The target is a DUF6898 domain-containing protein from Ferruginivarius sediminum.

Target sequence: MREDRVIIEFLPQGRFVKVSAMDPQTLTEVTIVGDAARGEEQLKRAALNKLRYVLERDGGGRGPARGSGGGK

Starting nanobody: QVQLVETGGGLVQPGGSLKLSCAASGSISSFKYTGWYRQAPGKQRELVATMYRDGSILSEDSVKGRFTISRDNAKNTVYLQMNSLKPEDTAVYYCNAMKSITSKEIYWGQGTQVTVSS

A model of the two together, with the target as the first chain:
């Protein structure tokens, strides 16, 4: 939601980088894996885009009945 | 491995103050994120305030100016000073500590009840 406050962490895994982005308001977290050769800025943008999509989809598209049991 | 125990909750009149403490069983000085969440009956858990490793703070807009988060690394304790309490602040308050999001080392306390009644 507020992109300037999203927590982003990188974890190198050989030729790939795991990128995690989390919204501290909701604790919603997404992870992408990308080729290290793409550069960090492209990987950050991809992670931010996925987080925004998940936050908007969950608020607009899924019914609450499916997601209630596992929430943390 | 870290256990978090909240204390300091209770019943208070509107306009009153409370100070919550969260004692950790081990060192949290290296944790990147420490903070407080709350859950009122019938509502989802929401952020109250979190402190980043660099000391910066994010607070929910409804508590800005009234609630202050602080940390004493020597005591492995995180505090929440709550002033000007309102009935809508009534909730169970949970301490949260995250070493990092990539490590998935995330710890929660059992919570302490805060009740603000007129």
């Amino acid at each position: 939601m507020r992109e300037d406050r999203v927590i982003i962490e990188f974890l190198p895994q050989g030729r790939f980088v795991k990128v995690s982005a989390m919204d501290p308001q909701t604790l919603t977290e997404v992870t992408i894996v990308g080729d290290a050769a793409r550069g960090e800025e492209q990987l950050k943008r991809a992670a931010l885009n996925k987080l925004r999509y998940v936050l908007e989809r969950d608020g607009g598209g899924r019914g609450p009945a499916r997601g209630s049991g596992g929430g943390k | 491995q870290v256990q978090l125990v909240e204390t300091g909750g209770g019943l208070v009149q509107p306009g009153g103050s409370l100070k919550l403490s969260c004692a950790a069983s081990g060192s949290i000085s290296s944790f990147k994120y420490t903070g407080w969440y709350r859950q009122a009956p019938g509502k989802q858990r929401e952020l109250v305030a979190t402190m980043y490793r660099d000391g910066s703070i994010l607070s929910e807009d409804s508590v800005k100016g009234r609630f202050t988060i602080s940390r004493d690394n020597a005591k492995n304790t995180v505090y929440l000073q709550m002033n000007s309490l309102k009935p809508e602040d009534t909730a169970v308050y949970y301490c949260n500590a995250m070493k990092s999001i990539t490590s998935k080392e995330i710890y929660w306390g059992q919570g302490t009840q805060v009740t603000v009644s007129s």

Every structure and outcome here is a computer prediction, and none was measured in the lab.

The first step makes the change I101->R in the binder's CDR3 (numbering runs sequentially along each chain), and it is predicted to weaken binding. I101 nestles among the target's I7, E9, S20, A21 and M22, with a backbone hydrogen bond to E9. The arginine variant cannot be placed reliably, so its contacts are unknown, but a long, charged side chain probably suits this largely nonpolar patch poorly. The starting design remains the parent, the best design so far and the base for the next step.

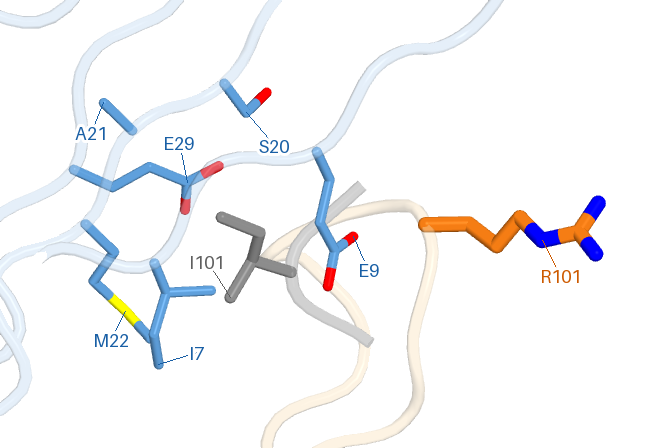
I101->R laid onto the parent's pose, with the old side chain in gray, the new one in orange and target residues I7, E9, S20, A21, M22 and E29 in blue. Each close-up shows one of several predicted models, with close polar atoms joined by dashes; some don't hold up in repeat predictions, and the text doesn't count them.

Next come L58->Y in CDR2 and S100->D in CDR3, which together weaken predicted binding. L58 rests against the target's R5 and P24, whereas the tyrosine lies along D4 and R5 and hydrogen-bonds to R2. S100 only grazes target E9, and aspartate puts a negative charge beside that glutamate. The binder shifts, and its I101 loses some packing. Repulsion is a plausible cause, though the changes cannot be judged separately. Neither is kept.

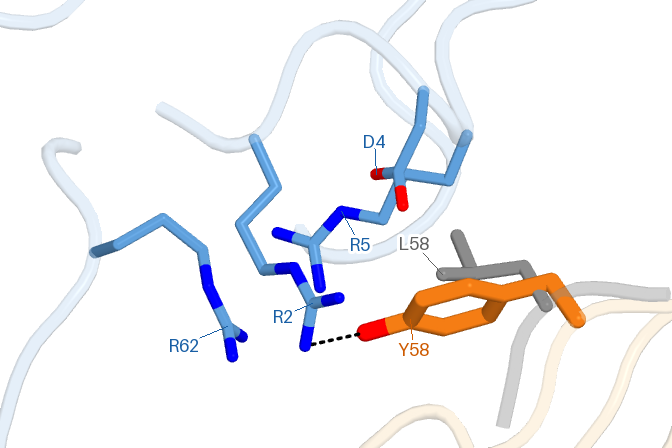
L58->Y near target R2, D4 and R5, with the parent laid onto the new pose.

Pairing F31->L in CDR1 with T102->I in CDR3 is predicted to strengthen binding. Position 31 has no lasting contact with the target before or after. At 102, isoleucine gives up threonine's side-chain hydrogen bond to target E9, keeps the backbone one, and reaches across to L11, K18, V19 and S20. The pose adjusts, bringing new hydrogen bonds from binder S100 to target E9 and from binder Y52 and I57 to target R5. Wider nonpolar coverage of the target's strands may be what helps, although neither change is tested alone. Both enter the parent.

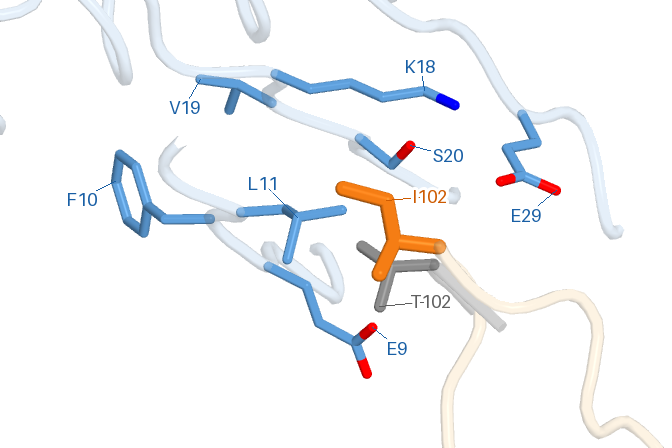
T102->I with nearby target residues, including E9, L11, K18, V19 and S20.

With M98->L in CDR3, modelled binding gets stronger. Both side chains touch the target's I7 and M22, so the differences lie around them: binder K32 and Y52 now meet I7, and binder Y33 meets M22, while I101 and I102 let go of target A21 and K18, respectively. Perhaps the shorter, branched leucine lets its neighbours settle around this hydrophobic patch. L98 is carried forward.

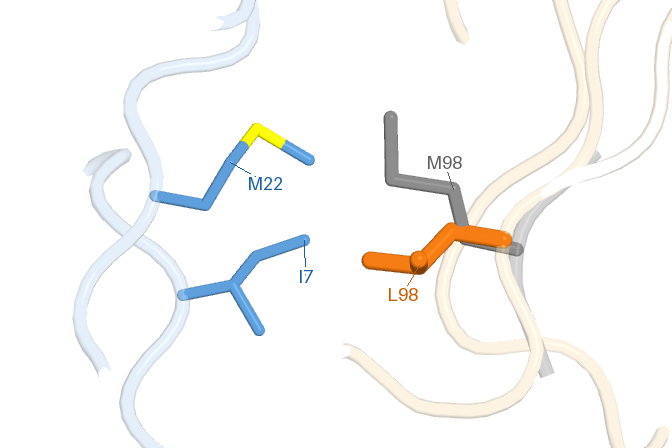
M98->L beside target I7 and M22, with the parent laid onto the new pose.

The change I101->K is predicted to weaken binding. Lysine retains the backbone hydrogen bond to target E9 and still leans on M22 and E29, but it loses isoleucine's packing against I7, E9 and S20. The salt bridge from binder K104 to target E29 also disappears. Despite the acidic residues nearby, this site appears to favor nonpolar shape over positive charge, in line with the arginine result. I101 stays.

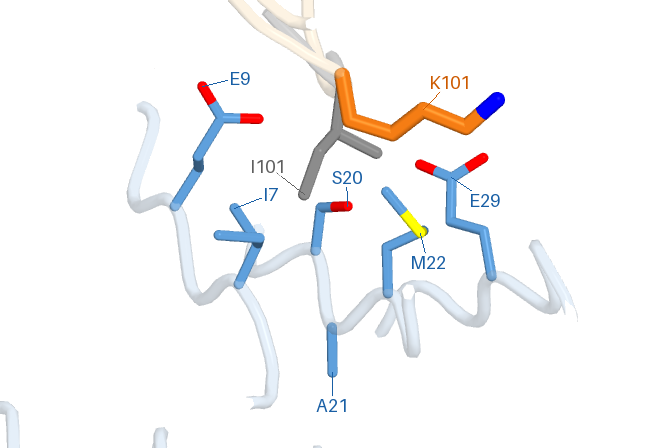
I101->K among target I7, E9, S20, A21, M22 and E29.

Combining Y52->Q in CDR2 with I106->S in CDR3 weakens predicted binding sharply. Y52 lies against the target's R5 and I7 and hydrogen-bonds to the R5 backbone, while glutamine keeps only the I7 contact. Serine at 106 loses a faint touch on target L27, and binder K32 loses its salt bridge to target E9. The missing aromatic ring is a natural suspect, but this step does not isolate it. The parent is unchanged.

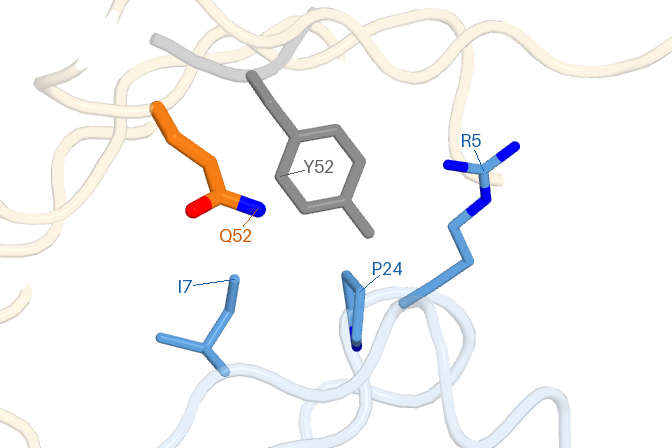
Y52->Q with target R5, I7 and P24.

The next step, S100->N with I102->W, is predicted to weaken binding greatly. Asparagine loses serine's hydrogen bond to target E9. Tryptophan spreads over the target's E9, F10, L11, K18 and S20, yet lacks the backbone hydrogen bond that I102 makes to E9. The binder also moves into a different pose. Extra surface contact seems a poor trade for the hydrogen bonds holding CDR3 against this strand, and both changes are dropped.

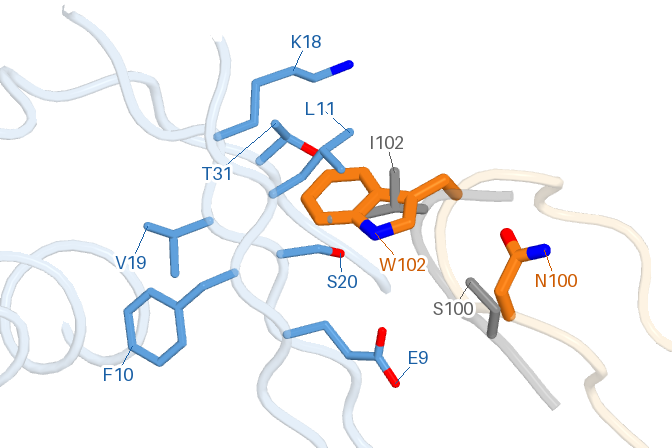
I102->W and S100->N near target residues including E9, F10, L11, K18 and S20.

On its own, S100->W lowers predicted affinity. The ring rests against target E9, replacing the hydrogen bond from serine's hydroxyl. Little else changes, which suggests that a small hydrogen-bond donor serves this glutamate better than a bulky aromatic group does. The parent keeps S100.

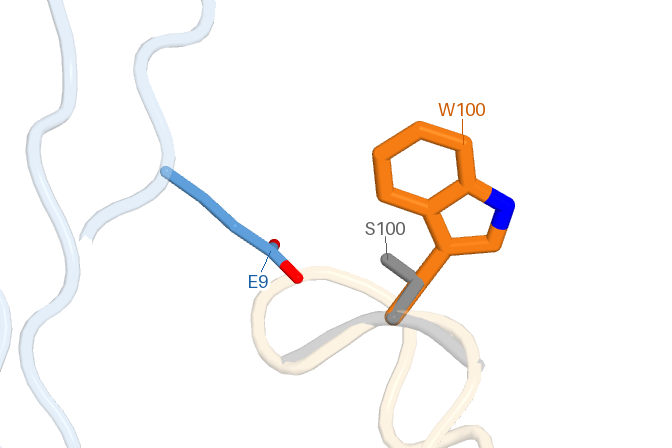
S100->W beside target E9.

Back in CDR2, L58->E is expected to weaken binding. In the current parent, leucine lies against the target's R2 and R5. Glutamate forms salt bridges with both, which looks attractive locally. Elsewhere, however, binder K32 loses its contact with target I7 and its salt bridge to E9, and binder Y33 leaves target M22. The new charge pairs may come at the expense of the fit along the strands. L58 is retained.

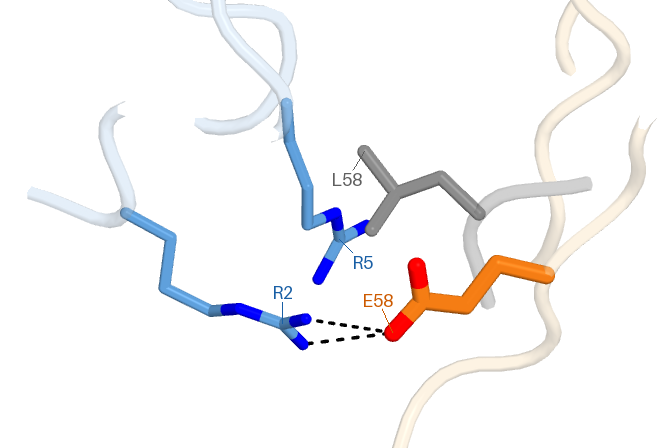
L58->E with target R2 and R5, the parent laid onto the new pose.

Making I57->F in CDR2 together with I102->L causes a large drop in predicted binding. The backbone of I57 hydrogen-bonds to target R5, whereas phenylalanine makes no consistent contact, and neighbouring S56 loses its own bond to R5. Leucine at 102 preserves isoleucine's contacts and adds target K18. That pattern points toward a disturbed CDR2, though a cost from leucine's different shape cannot be excluded. Neither change survives.

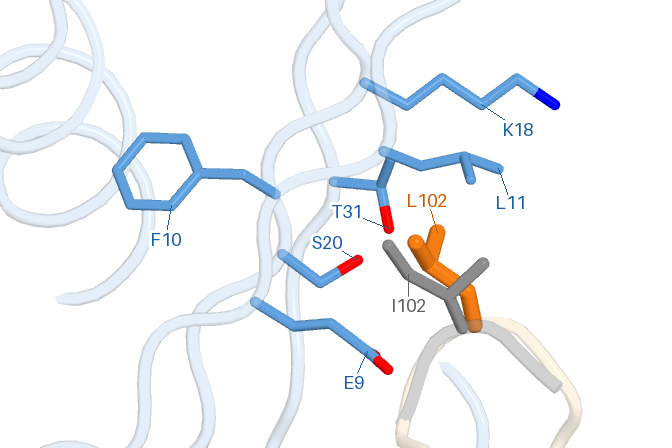
I102->L with target E9, F10, L11, K18, S20 and T31.

The change L58->M is predicted to weaken binding. Methionine stays against target R5 but no longer touches R2. Binder E60 gains a salt bridge to R5, while binder S56 loses its hydrogen bond there, and K32 and Y33 come away from target I7 and M22, respectively. Since methionine is also nonpolar, leucine's branched shape may be what matters. The parent stands.

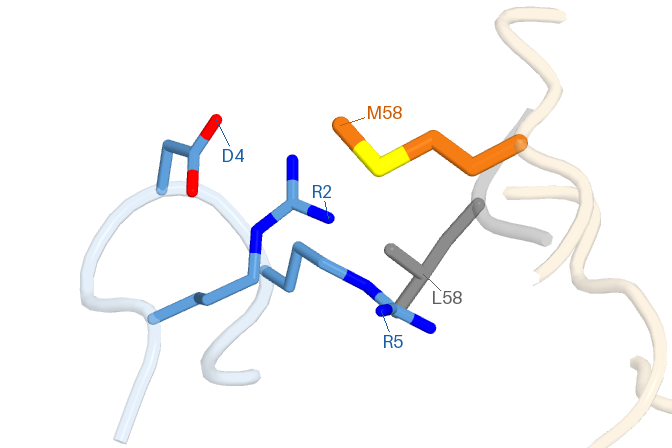
L58->M near target R2, D4 and R5, with the parent laid onto the new pose.

One position along, S59->F weakens computed binding. Neither side chain has a stable contact with the target, so direct contacts do not explain the result. The effect could be indirect, as hydrogen bonds from binder S56 to target R5 and from binder E60 to target Q25 both vanish. Serine stays.

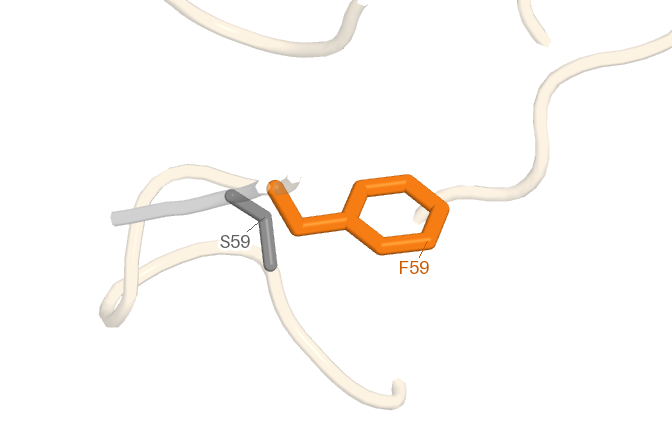
S59->F, with no target residue close enough to be drawn.

In CDR3, L98->M and I101->L are jointly predicted to weaken binding. The restored methionine only brushes the target's I7 and M22, where leucine sits snugly. L101 keeps all of isoleucine's contacts and adds target A21. Given the earlier gain from M98->L alone, the reversal probably contributes, and the effect of L101 remains uncertain. The parent keeps L98 and I101.

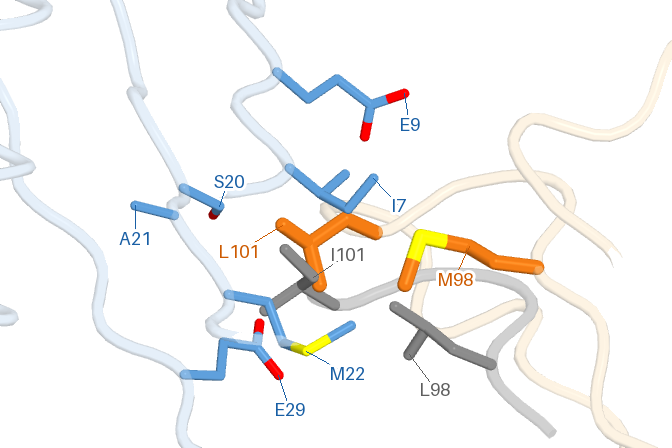
I101->L and L98->M among target I7, E9, S20, A21, M22 and E29.

Putting Y33->A in CDR1 alongside S100->T leaves predicted binding about the same. Tyrosine spans the target's I7, M22 and P24, while alanine just skims I7. Threonine at 100 gives up the hydrogen bond to target E9. New contacts may compensate, including binder I101 with target A21 and binder I102 with target K18, or the two changes may offset each other. With no clear gain, neither is adopted.

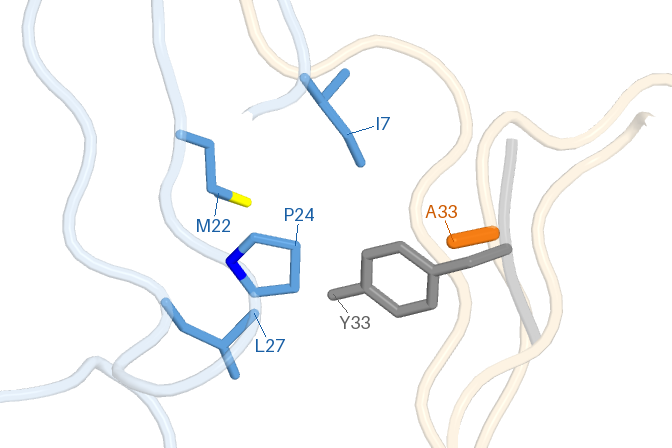
Y33->A with target I7, M22, P24 and L27.

The change I106->Q makes little difference to modelled binding. Isoleucine and glutamine each make only glancing contact with target L27, so the position seems able to accept a polar side chain. This also hints that Y52->Q was the costlier partner of I106->S earlier, although serine and glutamine need not behave alike. I106 remains.

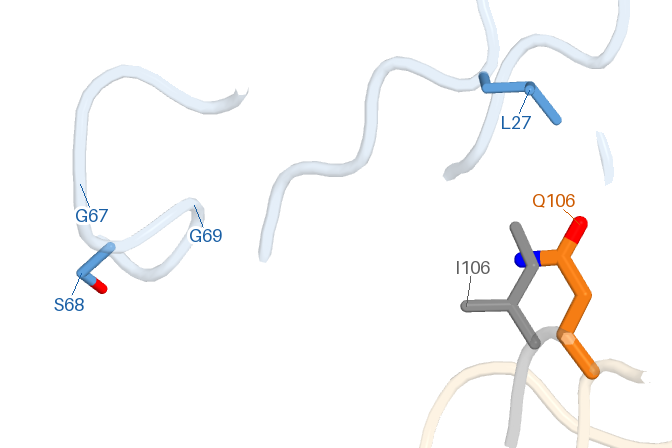
I106->Q near target L27, G67, S68 and G69.

In CDR1, Y33->V is predicted to strengthen binding. Valine holds on to target I7 and gives up tyrosine's contacts with M22 and P24. Meanwhile, binder L58 gains contact with target P24, and binder Y52 loses contact with target I7. These contacts alone do not explain the gain. One possibility is that a compact side chain covers I7 better than alanine while leaving its neighbours more room than tyrosine. V33 joins the parent.

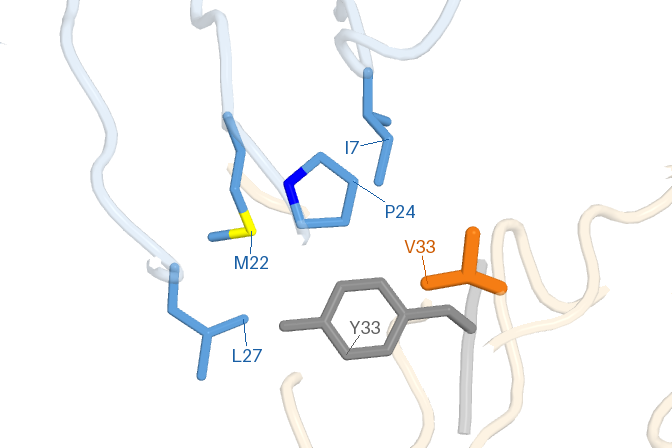
Y33->V with target I7, M22, P24 and L27.

The best design overall carries F31->L, Y33->V, M98->L and T102->I. It is predicted to bind far more strongly than the starting nanobody, and its interface is modelled with confidence.

Final sequence: QVQLVETGGGLVQPGGSLKLSCAASGSISSLKVTGWYRQAPGKQRELVATMYRDGSILSEDSVKGRFTISRDNAKNTVYLQMNSLKPEDTAVYYCNALKSIISKEIYWGQGTQVTVSS

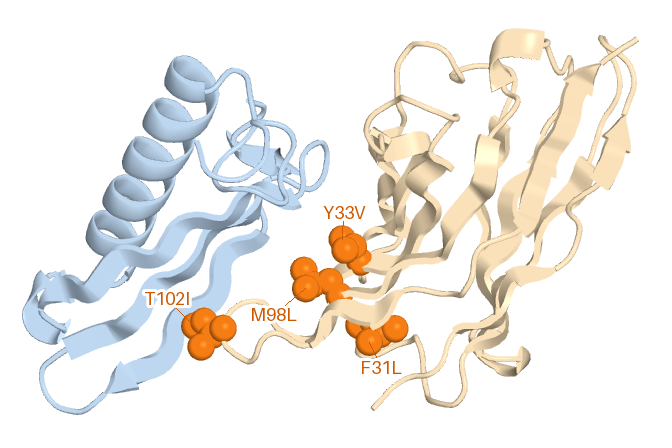
The whole final complex, with the target in pale blue, the binder in pale orange and side chains that differ from the start as orange spheres.

Against this target, the predictions favor compact, branched, nonpolar side chains on the exposed strands. Binder V33 and L98 cover target I7, binder I101 sits among I7, S20 and M22, and binder I102 extends over F10, L11 and S20. Target E9 is the polar anchor, held by the backbones of binder residues 101 and 102, the small hydroxyl of S100 and a salt bridge from K32.

At the target's R5, the favored arrangement is an aromatic Y52, hydrogen bonds from S56 and the I57 backbone, and leucine at 58. The binder's Y37 and W108 also cover target L27, and its K104 pairs with target E29, though no step tests those positions.

The predictions argue against positive charge at 101, large aromatics at 59 or 100, and glutamate or methionine at 58. Aspartate at 100, tryptophan at 102 and replacements of Y52 or I57 also look unfavorable, with the caveat that each appears only in a paired change. An added salt bridge or a bigger side chain tends not to pay when the existing fit around the target's R5, I7 and E9 is lost.